Reshaping a minibinder against a Streptomyces sigma factor domain protein

The binder covers a mostly helical surface where leucines and aromatic rings lie beside small glycines and alanines, with polar and charged residues around them. This surface belongs to an RNA polymerase sigma factor 70 region 4 type 2 domain-containing protein from Streptomyces.

The target sequence, possibly one domain of that protein: MAIPATERWTAFRDEPPEGDVLNPHPRALPVTDARSRPMNQQSLLGLAGFVQLHRIHYLSYARARLLDETASQAAVDATISVVAGRWSELLRNARPAADAWQQLRAQIQAVSRDADGPDPAVGRLYCALPQDTADTALLRWRLSMTPEAIADLMGIDIPTVTASLLTARRQFSDTALRQLEHHASQQ

The starting design, an 86-residue minibinder: EEEERREIKRRDLYFFLKFFRKIIRRSGGNNPISYDFLPAMEDAAEDGDWESILLLFFEFFFFVGDNDDDERDFFFFLFLLITRER

Predicted structure:
């Protein structure tokens, strides 16, 4: 059935990237910089690969931070919309995944004011640790990601991930870490 | 500037190849011919042969790979966009 497939991706084909995604803030950022070039056809392969590799993990992270499925989907979609609109610009940087990760954090921060906060174990984590260190710990112990996968997702190197995990383990009680891991075991 | 463009293309291709390796590993247990596509794709990517990259990807993705409907629909549109931009 070609029609359902065509209809599902019509917005990607016929509209500018900012208009094709479910982005609640179509004018929040100038998507096209005056010096930015339009995304060419060759860049679509890398962008598609990036989205396919990262979107599910972005969503898992957002769910852990927000405990709100609609807000999580919206934050991830907005992140992908910004990344798509600026993909060529992001590729000029050595670590495009790091820039995309920062965009995700910004989108989550923007919506987190309305929530009571995440579950208590996650709340304590972000109260006790710098944000990058808390992200690493959340991905490792709540979401059961390997240090290698965390590094790929956050766009940082593995030694930085390892150092952050050691810092988190030194500053966080064994009980608090078990509370984080206990939720992951119930999945 | 030309070196910058090459580096940008290399970084773009890195994400595409990483995804392609993932779908090959997902399919390879059920269809051993899937593993034949990886060396060919890596050779095409090393040569910067975008036409071969696209042909190999779409041959694999649409005719060999065991992909879900959302992946198939998304990459079918990507193929149409790229082939029409001649």
């Amino acid at each position: 059935m070609a029609i359902p497939a065509t209809e599902r991706w019509t917005a990607f084909r016929d509209e500018p990237p900012e208009g094709d995604v479910l982005n609640p803030h179509p004018r929040a950022l100038p998507v096209t910089d005056a010096r930015s070039r339009p995304m060419n056809q060759q860049s679509l392969l890398g962008l598609a690969g990036f989205v396919q590799l990262h979107r599910i993990h972005y969503l898992s992270y957002a769910r852990a931070r927000l405990l709100d499925e609609t807000a999580s989907q919206a934050a991830v979609d907005a992140t992908i919309s910004v990344v798509a609109g600026r993909w060529s610009e992001l590729l000029r940087n050595a670590r495009p995944a790091a820039d995309a990760w920062q965009q995700l954090r910004a989108q989550i921060q923007a919506v987190s004011r309305d929530a009571d906060g995440p579950d208590p174990a996650v709340g304590r984590l972000y109260c006790a640790l710098p944000q990058d260190t808390a992200d690493t710990a959340l991905l490792r112990w709540r979401l059961s990601m390997t240090p290698e996968a965390i590094a790929d997702l956050m766009g940082i190197d593995i030694p930085t991930v390892t150092a952050s995990l050691l810092t988190a383990r030194r500053q966080f009680s064994d009980t608090a870490l078990r509370q984080l891991e206990h939720h992951a075991s119930q999945q | 500037e030309e070196e910058e463009r090459r580096e940008i293309k290399r970084r773009d291709l890195y994400f595409f190849l990483k995804f392609f390796r993932k779908i090959i590993r997902r399919s390879g247990g059920n269809n051993p011919i899937s593993y034949d596509f990886l060396p060919a794709m890596e050779d095409a990517a090393e040569d910067g042969d975008w036409e071969s990259i696209l042909l190999l990807f779409f041959e694999f993705f649409f005719f060999v790979g065991d992909n879900d409907d959302d992946e198939r629909d998304f990459f079918f549109f990507l193929f149409l966009l790229i082939t029409r931009e001649r």

The structures and the changes in binding described here all come from computer prediction, with nothing measured at the bench. Each variant is built on, and compared with, the working design, meaning the best one so far.

The first replacement is F74V, in binder helix 4, where Phe74 rests against target Trp9 and Ala48. The modelled interaction gets stronger. Val74 meets target Gln52 instead, and the binder shifts: its Ile53 reaches target Leu45 and its Phe77 reaches target Ala48, while its Ile82 and Glu85 lose their contacts. The smaller side chain may let the helix settle more favorably. F74V enters the working design.

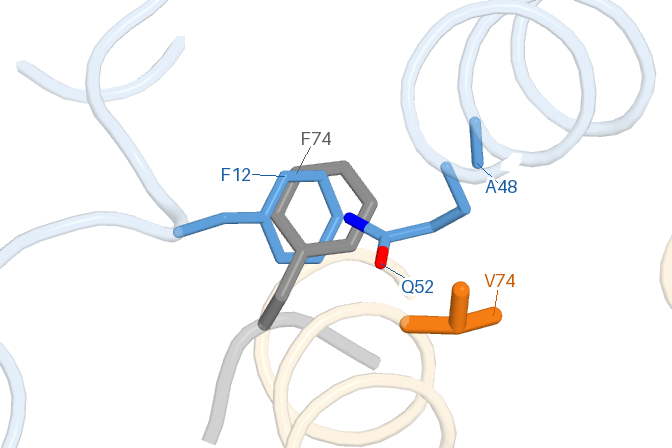
F74V near target Phe12, Ala48 and Gln52, with the old binder laid onto the new pose, the old side chain gray, the new one orange and target residues blue. These views use one predicted model apiece and draw its polar contacts as dashes; the discussion ignores those that don't recur across predictions.

F19A removes a ring in binder helix 1 that lies against target Gly49, Gln52 and Leu53. The modelled interface is about as good as before. Ala19 keeps the same neighbors, although the binder shifts and its Trp50, Leu78 and Leu81 lose contacts. In this setting a methyl group appears sufficient, but with no advantage to the change, Phe19 stays.

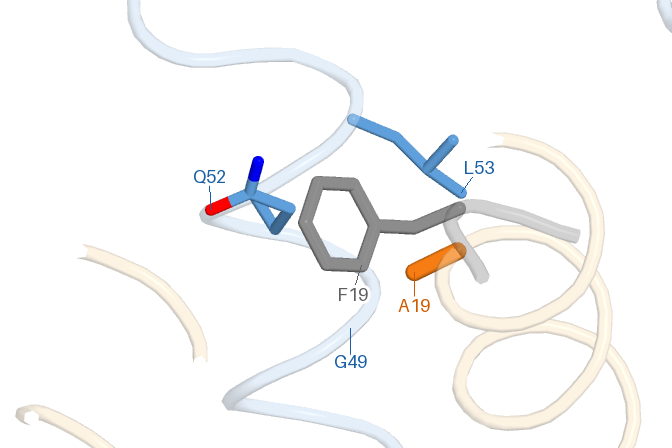
F19A beside target Gly49, Gln52 and Leu53.

The next variant combines I8F and R11K in helix 1 with R86L at the binder's tail, which has no lasting target contact. Binder Ile8 touches target Leu91 and Arg92, while binder Arg11 hydrogen-bonds to the target backbone at Leu91, Arg92 and Asn93. The result is a predicted loss. Phe8 now touches target Ser43, Ser88 and Leu91, and Lys11 lacks the bond to Arg92. Losing hold of target Arg92 could matter, but no single replacement can be blamed, and none is kept.

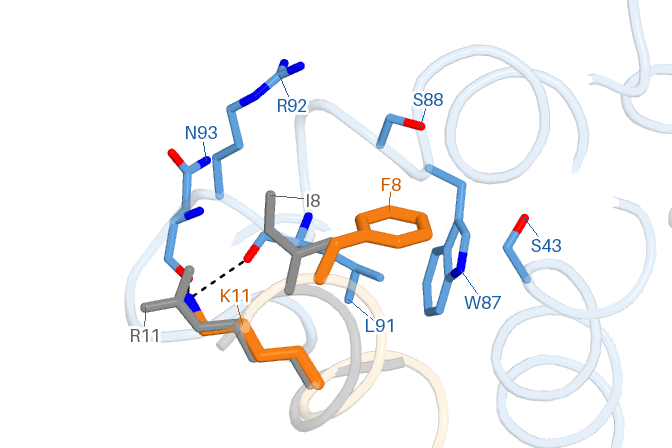
R11K and I8F near target Ser43, Ser88, Leu91, Arg92 and Asn93, with the old binder laid onto the new pose.

F15Y adds a hydroxyl to a helix 1 ring nestled among target Gly46, Phe50, Trp87 and Pro96. Predicted binding is essentially unchanged. Tyr15 keeps these neighbors except Pro96, suggesting that the ring shared by both residues does the work. Phe15 remains.

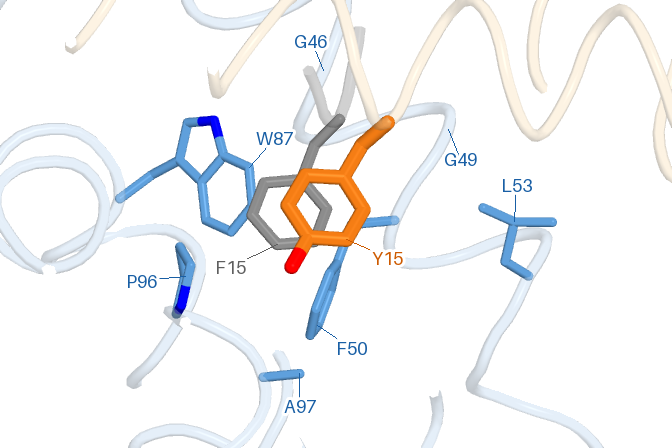
F15Y among target Gly46, Phe50, Trp87 and Pro96.

R11S and K18R in helix 1 come together with G48P in a binder loop. Arg11 bonds to the target backbone from Leu91 to Asn93, Lys18 touches target Leu53 and forms a salt bridge with target Asp152, and Gly48 grazes target Gln42. The modelled interface deteriorates sharply, and the variant is dropped. The binder can no longer be placed reliably, so its new contacts are unknown. Serine may be too short to reach the backbone, or proline may strain the loop, but the effects cannot be separated.

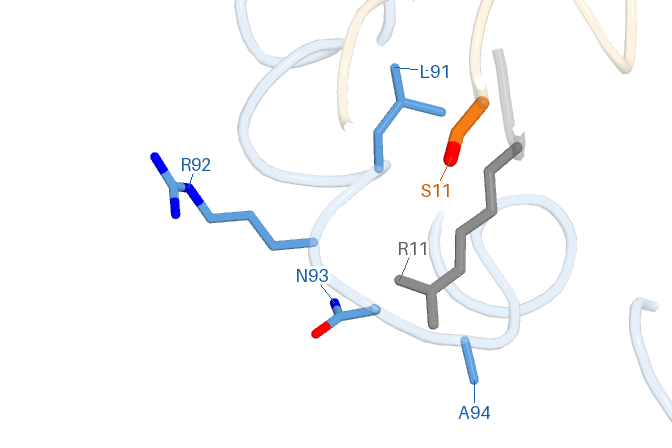
R11S near target Leu91, Arg92, Asn93 and Ala94, with the variant laid onto the earlier design's pose.

Another variant joins K9T in helix 1, L81Y in helix 4 and R86N at the tail. Binder Lys9 only brushes target Gln42, Leu81 leans on target Leu44, and Arg86 has no regular partner. Together the replacements are predicted to stabilize the complex. The pose shifts, with Tyr81 still against Leu44 and neither Thr9 nor Asn86 in consistent contact. Tyrosine's broad ring may cover the leucine better, though the contacts do not show which change helps. All three join the working design.

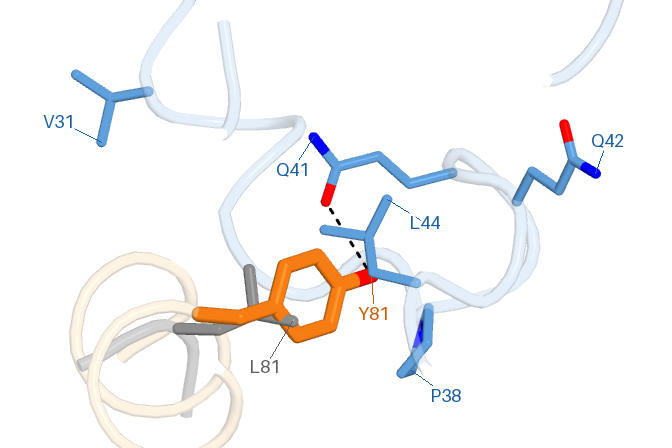
L81Y near target Pro38, Gln41, Gln42 and Leu44.

L78K puts a charge into helix 4, where binder Leu78 sits against target Leu44 and Leu45. The modelled interaction gets weaker. Lys78 leaves the leucines and only skims target Asp14, while contacts along helix 1 rearrange. A charged tip is costly to bury against hydrocarbon, which probably makes lysine a poor match here. Leu78 is retained.

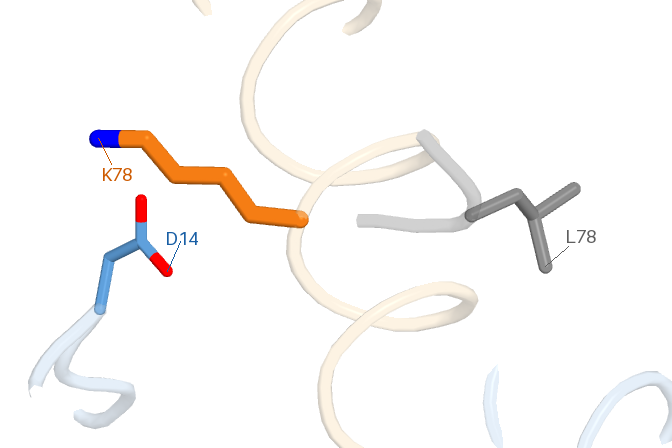
L78K near target Asp14, with the old binder laid onto the new pose.

D73E lengthens an acidic side chain in helix 4 that currently touches target Gln52. There is no clear predicted gain or loss. Glu73 forms a hydrogen bond with Gln52, but such a bond may do little more than replace bonds to water. The working design keeps Asp73.

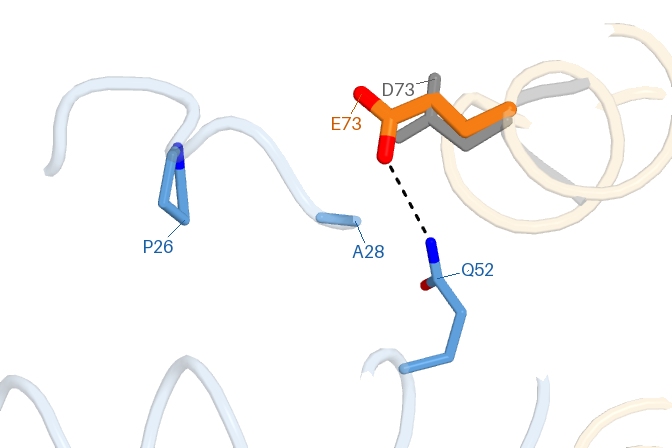
D73E near target Pro26, Ala28 and Gln52, with the old binder laid onto the new pose.

E7R reverses a charge in helix 1, at a position with no persistent target contact. The modelled interaction holds level. Arg7 finds no partner either, which may explain the indifference, although binder Arg11 trades its backbone bond at target Arg92 for one at Ala94. Glu7 stays.

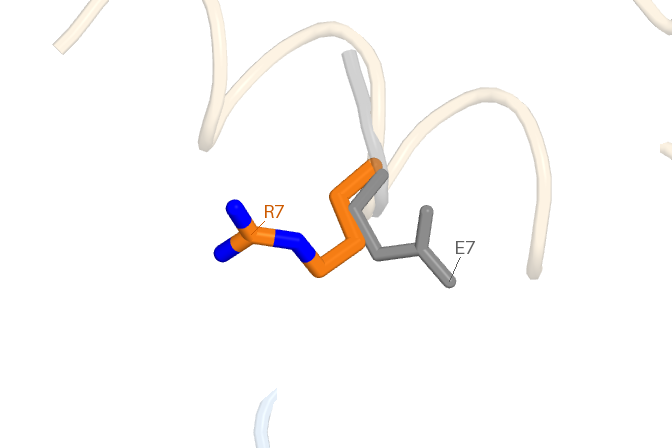
E7R, with the old binder laid onto the new pose and no target residue close enough to draw.

F19A is now tried on the working design that carries K9T, L81Y and R86N. Binder Phe19 still covers target Gly49, Gln52 and Leu53. This time there is a large predicted loss, and Phe19 is kept. Ala19 has the same neighbors, but helix 4 rearranges: binder Val74 leaves target Gln52, Phe77 leaves target Leu44 and Ala48, and Phe75 moves onto target Gly49 and Gln52. Perhaps Phe75 fills the vacated space at the expense of the rest of its helix. A replacement tolerated in one sequence can be costly in a close relative.

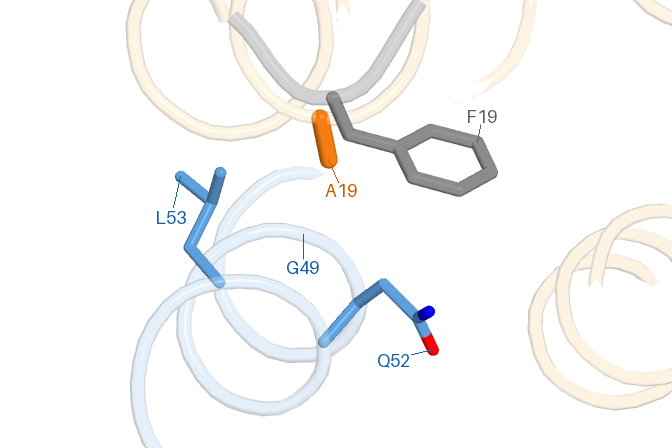
F19A beside target Gly49, Gln52 and Leu53, with the old binder laid onto the new pose.

F15Y also returns, with binder Phe15 still surrounded by target Gly46, Phe50, Trp87 and Pro96. Again the modelled interface neither improves nor deteriorates appreciably. Tyr15 keeps all those contacts, so the site seems to accept the hydroxyl without rewarding it. The replacement is not adopted.

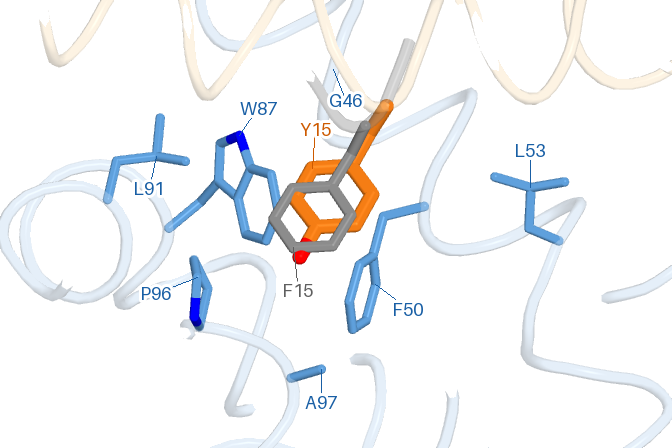
F15Y among target Gly46, Phe50, Trp87, Leu91 and Pro96.

F15Y and F19A are then combined with D73Q. The two binder rings cover the target around Phe50 and Leu53, and binder Asp73 touches target Gln52. This set is predicted to destabilize the complex and is discarded. Tyr15 loses target Pro96, Gln73 has no lasting contact, and Ala19 keeps its neighbors. Binder Phe75 again moves in as Val74 and Phe77 lose contacts. The resemblance to F19A alone on this working design makes that replacement the likeliest cause.

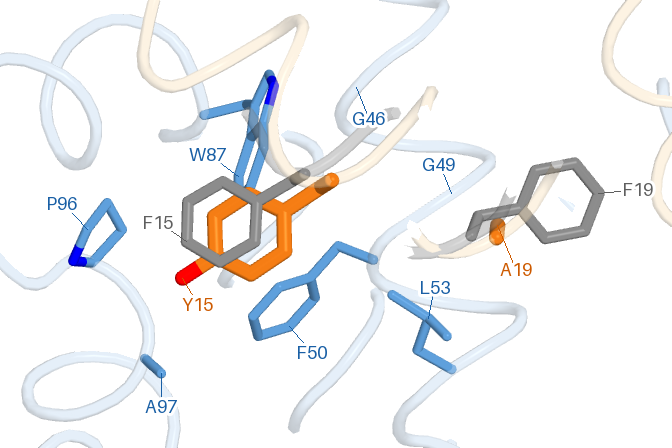
F15Y and F19A near target Gly46, Gly49, Phe50, Leu53 and Trp87.

F77R exchanges a helix 4 ring, which lies over target Leu44 and Ala48, for a long charged side chain. The modelled interface deteriorates. Arg77 makes no sustained contact, and binder Phe75 and Leu78 move against target Ala48. That nonpolar patch presumably offers arginine nothing in return for shedding its water. Phe77 remains.

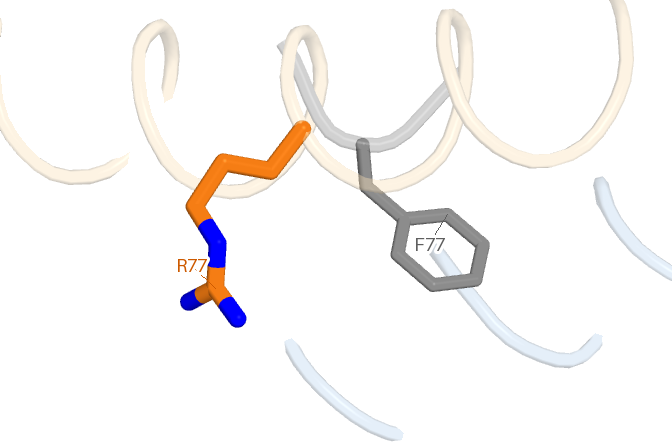
F77R, with the old binder laid onto the new pose and no target residue near enough to show.

The next variant carries D12N in helix 1, P39D in helix 2 and L78K in helix 4. Binder Asp12 touches target Ser43 and Leu91 and hydrogen-bonds to target Trp87 and the Gly46 backbone. Binder Pro39 has no regular contact, and Leu78 rests on target Leu44 and Leu45. The modelled interaction gets much weaker. The binder takes a different pose, in which Asn12 bonds to target Ser43 and Trp87 but not Gly46, and neither Asp39 nor Lys78 holds a contact. L78K alone brings a smaller predicted loss, so D12N, P39D or both probably add to the cost. None is carried forward.

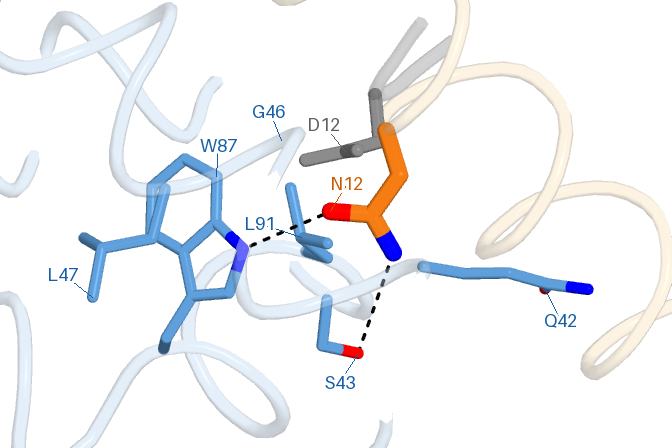
D12N near target Gln42, Ser43, Gly46 and Trp87, with the old binder laid onto the new pose.

L80A trims a helix 4 leucine that does not consistently touch the target. Predicted binding stays about the same. Ala80 is equally uninvolved, suggesting that a position can lie between interface residues and contribute little itself. Leu80 is kept.

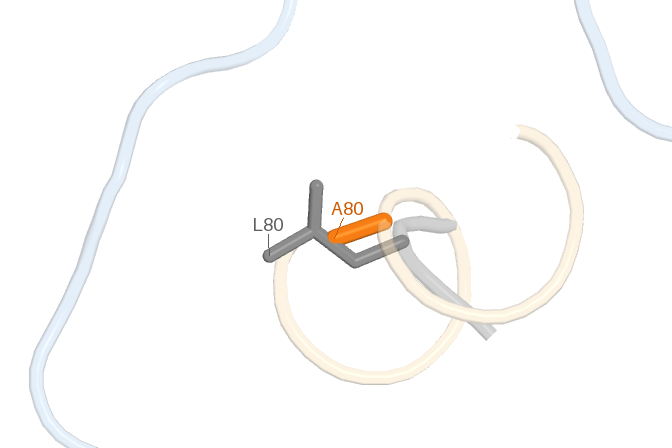
L80A, with the old binder laid onto the new pose and no target residue within drawing range.

R11K is next joined by R84K and E85V at the end of helix 4. Binder Arg11 bonds to the target backbone from Leu91 to Asn93, Arg84 has no stable partner, and Glu85 just reaches target Gln41. The modelled interface is comparable, so the working design stands. Lys11 keeps the bonds to target Leu91 and Asn93, Lys84 remains free, and Val85 grazes target Ser36 and Arg37. Lysine appears an adequate substitute here, hinting that R11K alone may not explain the earlier predicted loss with I8F and R86L.

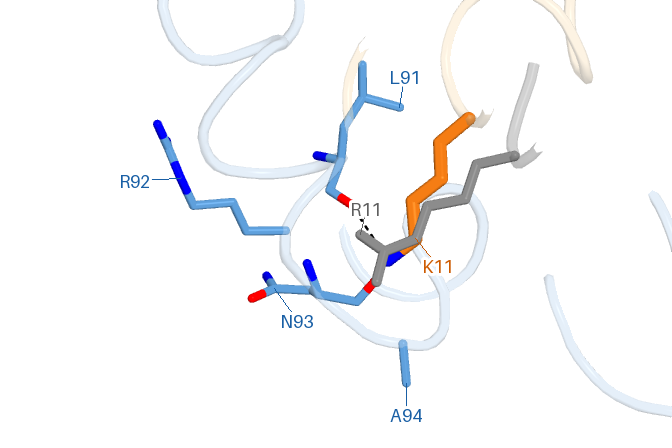
R11K beside target Leu91, Arg92, Asn93 and Ala94.

W50D places a small acid in binder helix 3, where Trp50 makes only glancing contact with target Pro38 and Leu45. It is predicted to destabilize the complex severely. Asp50 gains a salt bridge with target Arg37, but binder Val74, Phe77 and Leu78 lose their contacts with target Gln52, Leu44 and Leu45, respectively. The tryptophan may support the arrangement of helix 4, a role its direct contacts would not reveal. Trp50 stays.

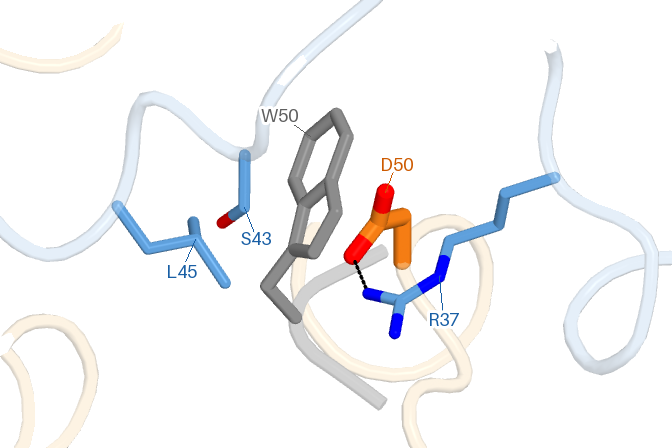
W50D near target Arg37, Ser43 and Leu45, with the old binder laid onto the new pose.

The best design overall carries K9T, F74V, L81Y and R86N. It shows a large predicted gain over the start, and its interface is modelled with confidence.

Its sequence: EEEERREITRRDLYFFLKFFRKIIRRSGGNNPISYDFLPAMEDAAEDGDWESILLLFFEFFFFVGDNDDDERDVFFFLFLYITREN

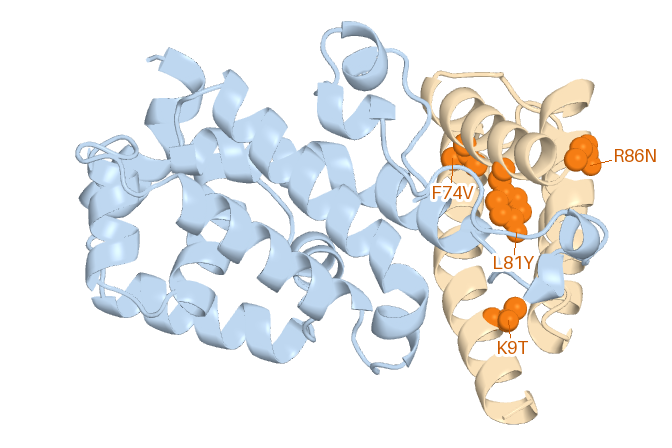
The whole final complex, with the target pale blue, the binder pale orange and side chains that differ from the start as orange spheres.

The predictions favor a binder that grips this target mainly through helices 1 and 4. In helix 1, they favor a long basic side chain at position 11 for the target backbone around Leu91 to Asn93, and accept phenylalanine or tyrosine at 15 against target Phe50 and Trp87. Phenylalanine is the safer choice at 19, since tolerance of alanine depends on the surrounding sequence. Binder Ile8, Asp12 and Lys18 supply nonpolar contact, hydrogen bonds and a salt bridge, respectively, and seem worth keeping, although each is changed only alongside other residues.

In helix 4, the predictions favor valine over phenylalanine at 74, and nonpolar side chains at 77 and 78 to cover target Leu44, Leu45 and Ala48. Tyrosine at 81 fits that patch as part of a favorable combination. They disfavor positive charges at 77 and 78, and a small acid in place of binder Trp50, even when it forms a salt bridge. An extra hydrogen bond at 73, or a replacement away from the contact surface at 7 or 80, brings no predicted gain.